# Substitution series for a minibinder against a DUF4440 domain-containing protein

The target is a DUF4440 domain-containing protein from Bacteroidota.

Target sequence: MKTRLLSFICLLVITFSHAQESEVSLILGQREASNQALRAFDEELNATFSTADAFITTGAGTLIAGKEALSAYLKSQKGPKMYWIRTPDEVIVNPKTMLAWETGTWKGYYEDSDKPVVGGKYSAQWTKASGTWLIRSQLFVTLDQQ

Starting binder sequence: SQRAVEMMILTGIEVAKYKQRQLEKRRERAAGDGEEIARIDEQLEITRQLEAPFQEFLAQVRRDGGRGPEEKMPSFQNSPLLARLRELEAQ

Folding the sequences together gives this model.
């Protein structure tokens, strides 16, 4: 399950075989797993990609401190279900600190649609302090609305 | 599980697409340098060829409801395309 996914992700990293590209590919895999967890509305799984103290500023400016707060926030949402896809534009790893910088774009969708209704830009800090790349913080800003 | 297989495929697709986005940014910076643009365009084509089996396998998995763990999962391992990409990157 998670062990098999990590094994396959490590295989992808090995086939690229550049130190920076190896860490970038691991982060890209974690980001895609988070996208898919959100697509499946699996809040518990999505929380596993973040540190316990992860900090998030939502696209509308709401401050969420900690992955328990994130889970509660997602469960409290009213109205039609939405999912989000984050598309990385740049991932840069600092091998001395094992922190990483990610920037990109994001789009939000209603559950049964593949047409985005909201979107913008984001940045994130990742950490490998636990031995696995986890999101330490994310900042989202809504810049496009349909 | 089927979801774990799908995740591996999606990760491979994202890795290829990330490389494409990086190459497209380099292509924009290379405006006016036809030799560099030609090298970048070959790299872009290789990344699309690396991506295509993952996309095809994903589509088949979604159509068939996860049947076919016996079908070969795409991999970058020992890929002549990846080797060629690395040669071009070294130039």
């Amino acid at each position: 399950m998670k062990t098999r996914l990590l094994s396959f992700i490590c295989l992808l990293v090995i086939t690229f075989s550049h130190a920076q590209e190896s860490e970038v590919s691991l982060i890209l895999g974690q980001r895609e797993a988070s996208n898919q967890a959100l697509r499946a509305f699996d809040e518990e799984l999505n929380a596993t990609f973040s540190t316990a103290d992860a900090f998030i500023t939502t696209g509308a400016g709401t401050l969420i401190a900690g992955k328990e707060a994130l889970s509660a926030y997602l469960k409290s949402q009213k109205g039609p279900k939405m999912y989000w896809i984050r598309t990385p534009d740049e991932v840069i790893v600092n091998p001395k600190t094992m922190l990483a910088w990610e920037t990109g774009t994001w789009k939000g969708y209603y559950e049964d649609s593949d047409k985005p209704v909201v979107g913008g830009k984001y940045s994130a800090q990742w950490t490998k302090a636990s031995g696995t790349w986890l999101i330490r913080s994310q900042l989202f800003v809504t810049l496009d609305q349909q | 599980s089927q979801r774990a297989v799908e995740m591996m495929i999606l990760t491979g697709i994202e890795v290829a697409k990330y490389k494409q986005r990086q190459l497209e940014k380099r292509r924009e910076r290379a405006a006016g340098d036809g030799e560099e643009i030609a090298r970048i365009d070959e790299q872009l084509e290789i990344t699309r060829q690396l991506e295509a089996p993952f996309q095809e396998f994903l589509a088949q998995v979604r159509r068939d409801g996860g049947r076919g763990p016996e079908e070969k999962m795409p991999s970058f391992q020992n890929s002549p395309l990846l080797a060629r990409l690395r040669e071009l990157e070294a130039q």

All structures are predictions, and the changes in binding are computed from them rather than measured.

## 1. Mutant R86I

Against the target, R86I makes for an essentially unchanged binder in the prediction. R86, in binder helix 4, lies against target F16 and hydrogen-bonds to the backbone of target T15 and F16. The isoleucine side chain cannot make these bonds and finds no lasting contact. The binder shifts and its L82 meets target L11, which may offset the loss. The starting design remains the parent sequence.

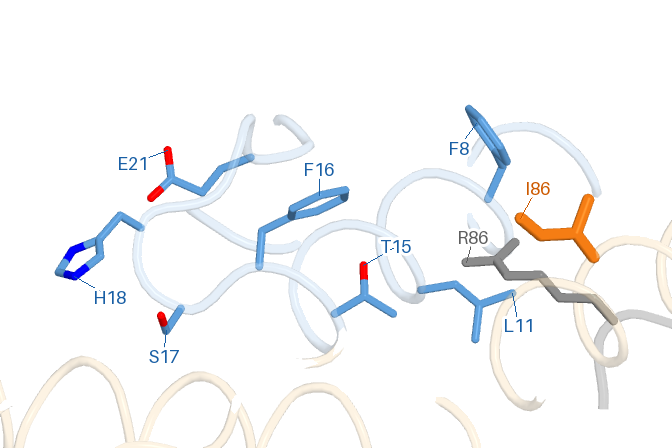
R86I near target T15, F16 and E21, with the old side chain in gray, the new one in orange and target residues in blue. Here and below, any dashes link polar atoms that lie close in one sampled model; the description keeps to bonds found in a majority of the models.

## 2. Mutant P74E

With P74E, predicted binding improves greatly relative to the parent sequence. P74, in binder helix 3, has no consistent target partner, whereas the glutamate grazes target R4. The pose changes, bringing binder T11 against target S25 and binder E14 against target E32, while binder R62 hydrogen-bonds to target Q36. A negative charge suits a neighboring arginine, but so slight a contact seems insufficient for the gain; removing a helical proline may also let the binder settle differently. P74E is carried forward.

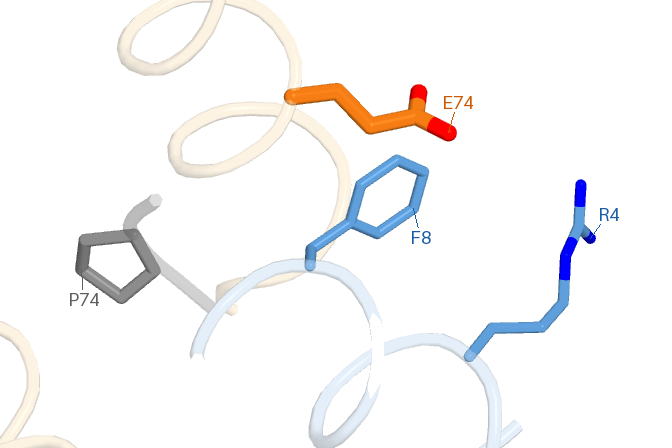
P74E near target R4 and F8, with the old binder superimposed on the new pose.

## 3. Mutant R3V

Computed against the parent sequence, R3V is negative for binding. R3, in binder helix 1, just reaches target L45, and the shorter valine does not stay in contact. Binder T11 also moves from target S25 to G29. The lost reach or valine's weaker preference for helices could contribute, although these small contact changes do not establish a cause. R3 is retained.

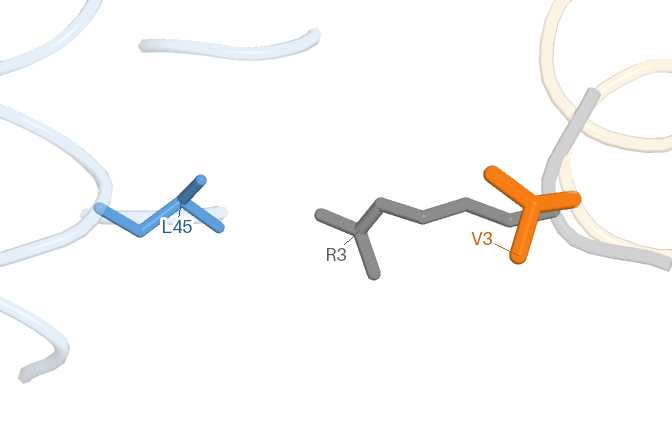
R3V with target L45.

## 4. Mutant R86K

R86K moves predicted binding in neither direction. In the current parent sequence, binder R86 only skims target I14 and S17. Lysine keeps the positive charge, rests against target T15 and hydrogen-bonds to its backbone. The added bond brings no evident benefit, perhaps because it merely replaces one with water. The substitution is not kept.

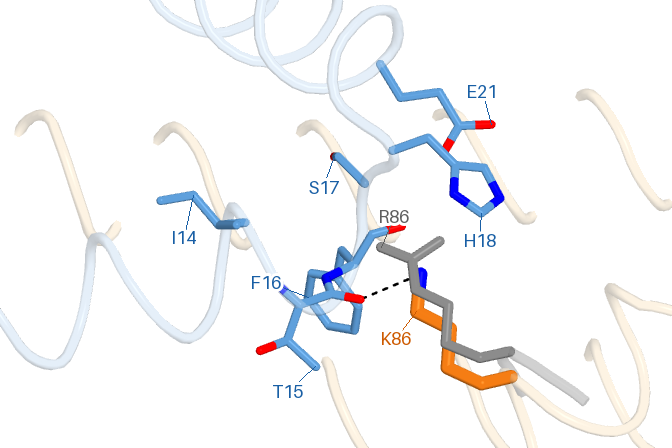
R86K beside target I14, T15 and S17.

## 5. Mutant R86G

R86G yields a binder predicted to match the parent sequence. Removing the side chain ends the marginal contacts with target I14 and S17, and nothing replaces them. Tolerance of even glycine suggests that the binder's arginine contributes little in this pose. The parent sequence stands.

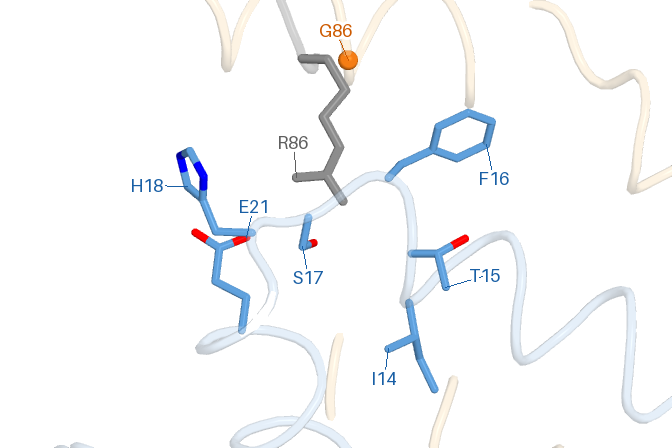
R86G alongside target I14 through H18 and E21.

## 6. Mutant L10S+Q77R

With L10S+Q77R, modelled binding stays about level with the parent sequence. In binder helix 1, the packing of L10 against target Q36 gives way to a serine hydrogen bond with the same residue. In helix 3, R77 keeps the glutamine's contact with target L11 and extends to target L12. Binder V5 and M73 gain contacts with target I9 and L12, respectively, but binder R62 loses its bond to target Q36, and binder T11 trades target S25 for G29. Gains and losses may cancel, and neither substitution is retained.

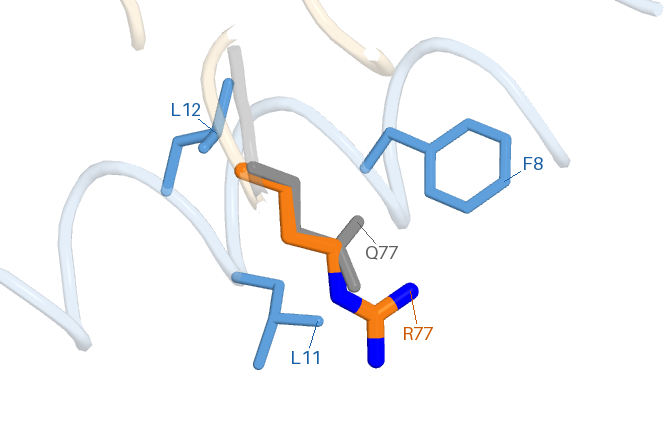
Q77R with target F8, L11 and L12.

## 7. Mutant V5W

The computed outcome of V5W is flat for binding. V5, in binder helix 1, makes no persistent contact, and the much larger tryptophan only brushes target R4. In a shifted pose, binder K19 meets target T15 and hydrogen-bonds to its backbone. Binder T11 again moves from target S25 to G29, and binder R62 releases target Q36. The indole ring apparently finds little surface to cover, and V5 is kept.

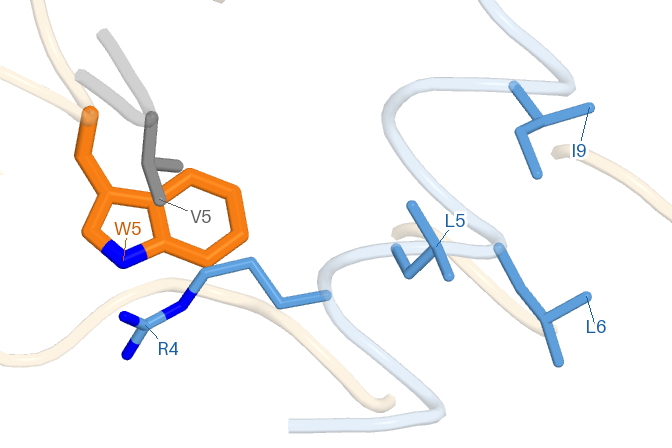
V5W near target R4, L5, L6 and I9.

## 8. Mutant K25Q+R86L

K25Q+R86L pushes predicted binding downward. K25, in binder helix 1, forms both a salt bridge with target D89 and a hydrogen bond to its backbone; the neutral glutamine hardly reaches that residue. Binder L86 settles against target I14 and T15, and binder T11 adds target G29. Because other substitutions at position 86 have little effect, the lost charge pair is the likelier cause, although neither change is tested alone. Both are discarded.

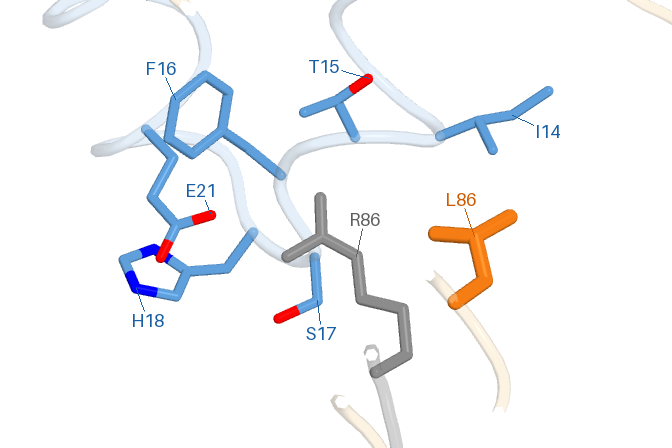
R86L beside target I14, T15 and F16.

## 9. Mutant E14L

Against the target, E14L makes for a worse predicted binder. E14, in binder helix 1, lies against target E32, placing like charges close together. Leucine removes that repulsion and preserves the contact, yet binder L10, T11 and R21 lose their respective contacts with target Q36, S25 and T87. A branched, nonpolar side chain may fit poorly against this acidic surface and disturb the seating of the helix. The parent sequence is unchanged.

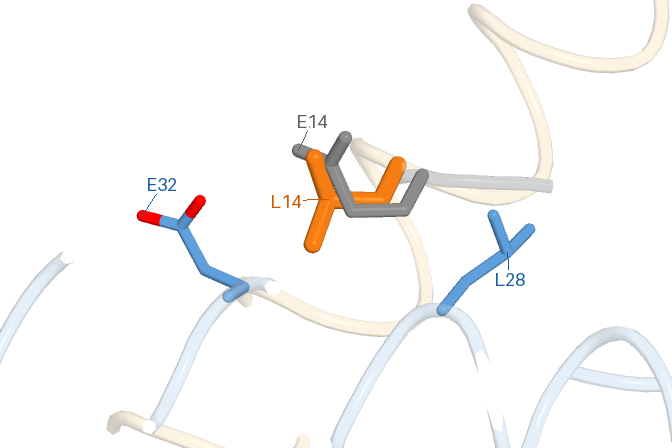
E14L with target L28 and E32.

## 10. Mutant T11L

With T11L, predicted binding deteriorates sharply relative to the parent sequence. T11, in binder helix 1, sits against the small target residue S25; leucine keeps that contact and also reaches target V13. Binder V5, E70 and M73 newly meet target I9, L5 and L12, respectively, while binder R62 loses its bond to target Q36. Added contacts therefore need not mean a better fit. The site plausibly suits a compact, partly polar side chain, and T11 is retained.

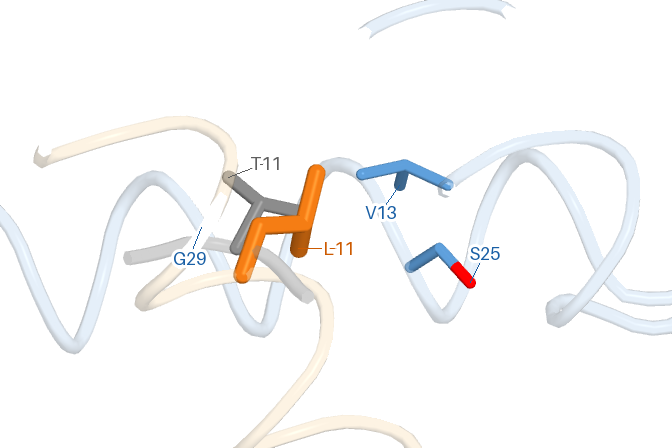
T11L among target V13, S25 and G29.

## 11. Mutant L50D

Computed against the parent sequence, L50D is unfavorable for binding. Neither residue at this position in binder helix 2 maintains contact with the target. The pose nevertheless shifts, with binder M7 gaining target E32 and Q36 and binder T11 exchanging target S25 for G29. The effect is presumably indirect: a charge in place of leucine may disturb the binder's own hydrophobic packing. The substitution is dropped.

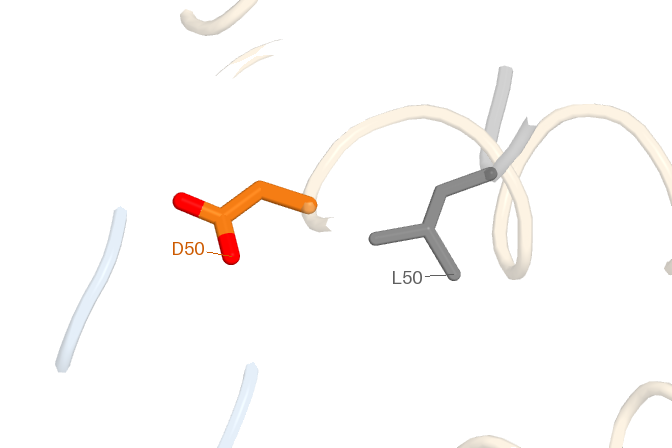
L50D with the old binder superimposed on the new pose and no target residue near enough to draw.

## 12. Mutant E14H+A16Y

E14H+A16Y leaves predicted binding about where it is. Both positions are in binder helix 1. Histidine stays against target E32 without the negative charge, and tyrosine reaches target T15, whereas the alanine has no regular partner. Binder M7 gains target E32, binder T11 moves from target S25 to G29, and binder R62 loses its bond to target Q36. The individual effects cannot be separated, and the pair is not carried forward.

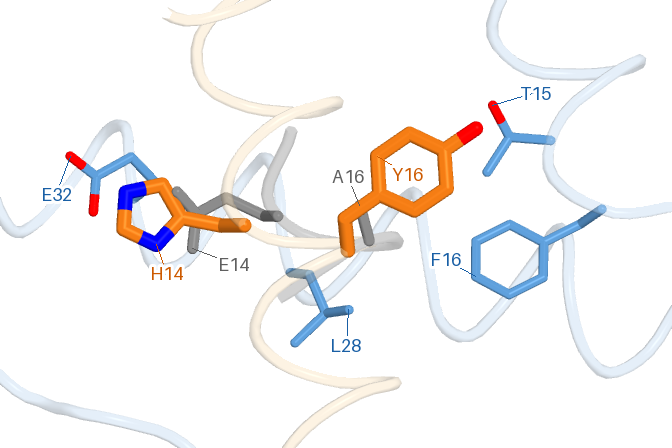
E14H+A16Y with target T15, F16, L28 and E32.

## 13. Mutant E14G

E14G makes for a better binder in the prediction. Glycine removes the carboxylate beside target E32 and only grazes target L28 and E32. Nearby, binder M7, L10 and I13 gain contacts with target Q30, A33 and E32, respectively, although binder R21 loses its hydrogen bond to the backbone of target P88. Leucine and histidine also remove the negative charge without benefit, the latter alongside A16Y, so the absence of bulk probably matters by letting helix 1 approach more closely. E14G joins P74E in the parent sequence.

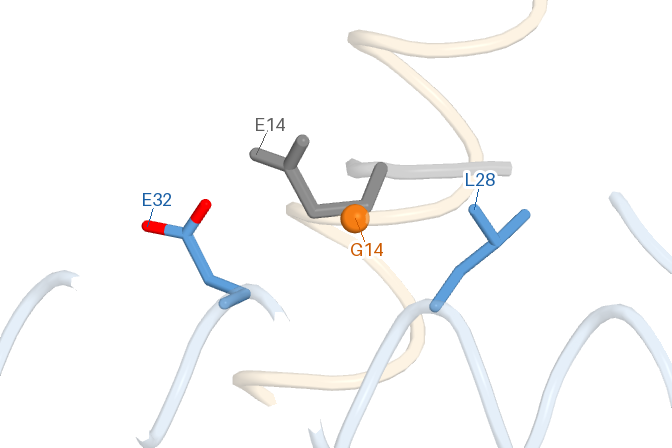
E14G with target L28 and E32.

## 14. Mutant G66L+P69A

With G66L+P69A, modelled binding improves relative to the parent sequence. Binder position 66, in a loop, makes only glancing contact with target L5 as either glycine or leucine. Position 69, in helix 3, has no stable target contact before or after. The contacts do not explain the gain. Replacing glycine and proline may alter the local backbone, but neither substitution can be credited alone. Both are carried forward.

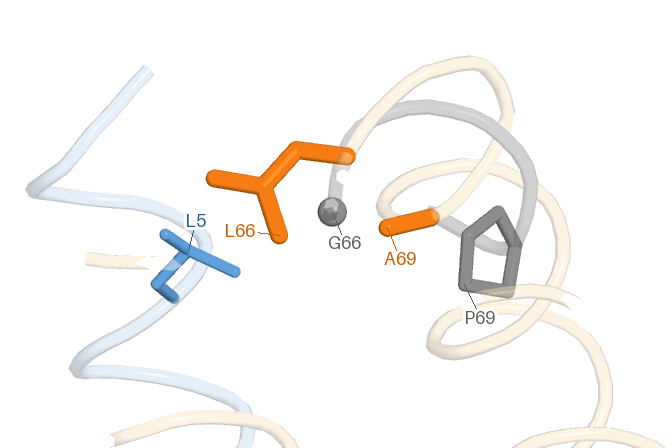
G66L+P69A with target L5.

## 15. Mutant R86K

Computed against the updated parent sequence, R86K is neutral for binding. Binder R86 now rests on target T15, whereas lysine holds no lasting contact. The same substitution gains contact with target T15 in mutant 4, also without effect, suggesting that this interaction is dispensable. R86 stays.

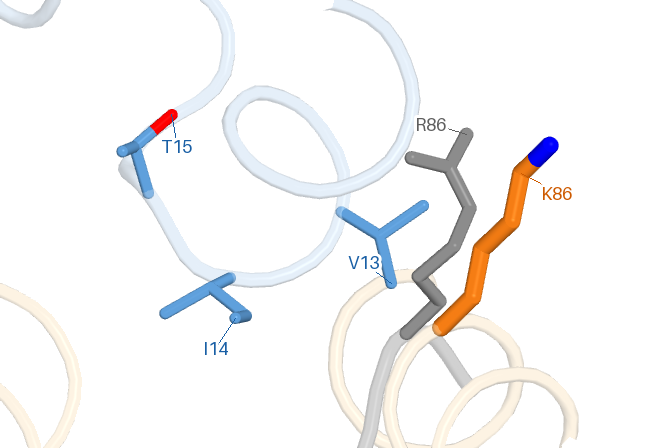
R86K near target V13, I14 and T15.

## 16. Mutant R21Y+R62V

R21Y+R62V drives predicted binding down. R21, in binder helix 1, now forms a salt bridge with target D89; tyrosine keeps the contact but cannot pair charges. In helix 2, valine cannot reproduce the hydrogen bond from R62 to target Q36. Binder K25 also loses all its interactions with target D89. New contacts from binder Y18 to target D89 and from binder R86 to target T15 evidently do not compensate. The lost salt bridges are a plausible cause, although the substitutions are not separated, and neither is kept.

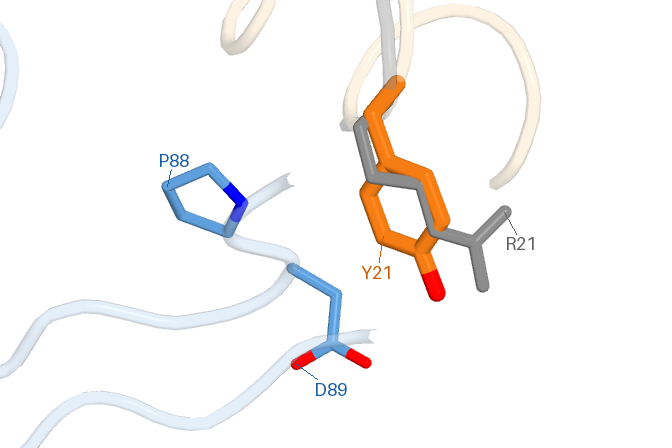
R21Y beside target P88 and D89.

## Final design and target preferences

The best design carries E14G+G66L+P69A+P74E and is predicted to bind far better than the starting design, with a confidently modelled interface.

Final binder sequence: SQRAVEMMILTGIGVAKYKQRQLEKRRERAAGDGEEIARIDEQLEITRQLEAPFQEFLAQVRRDGLRGAEEKMESFQNSPLLARLRELEAQ

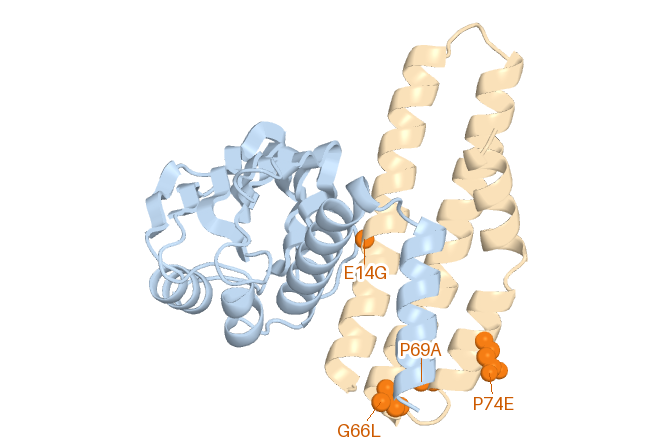
The final complex, with the target in pale blue, the binder in pale orange and the side chains that differ from the start as orange spheres.

The predictions favor an interface carried mainly by binder helix 1. Its nonpolar M7, L10 and I13 cover the target helix between Q30 and Q36, while binder M8 and M73 meet target I9 and F8, and binder V15, L50 and L82 gather around target F16. Binder Y18 lies against target L28, P88 and E90 and hydrogen-bonds to the backbone of target V91.

Acidic target residues are matched by long, basic side chains: binder R21 and K25 pair with target D89, and binder K17 with target E32. Binder K19 and Q22 hydrogen-bond to the target backbone at F16 and D89, respectively, and binder R62 bonds to target Q36.

Among the binder variants examined, the predictions favor glycine at 14, threonine at 11, glutamate at 74, and L66 together with A69, while position 86 tolerates varied side chains. They disfavor leucine at 11 or 14, valine at 3, aspartate at 50, and combinations that give up the salt bridges to target D89.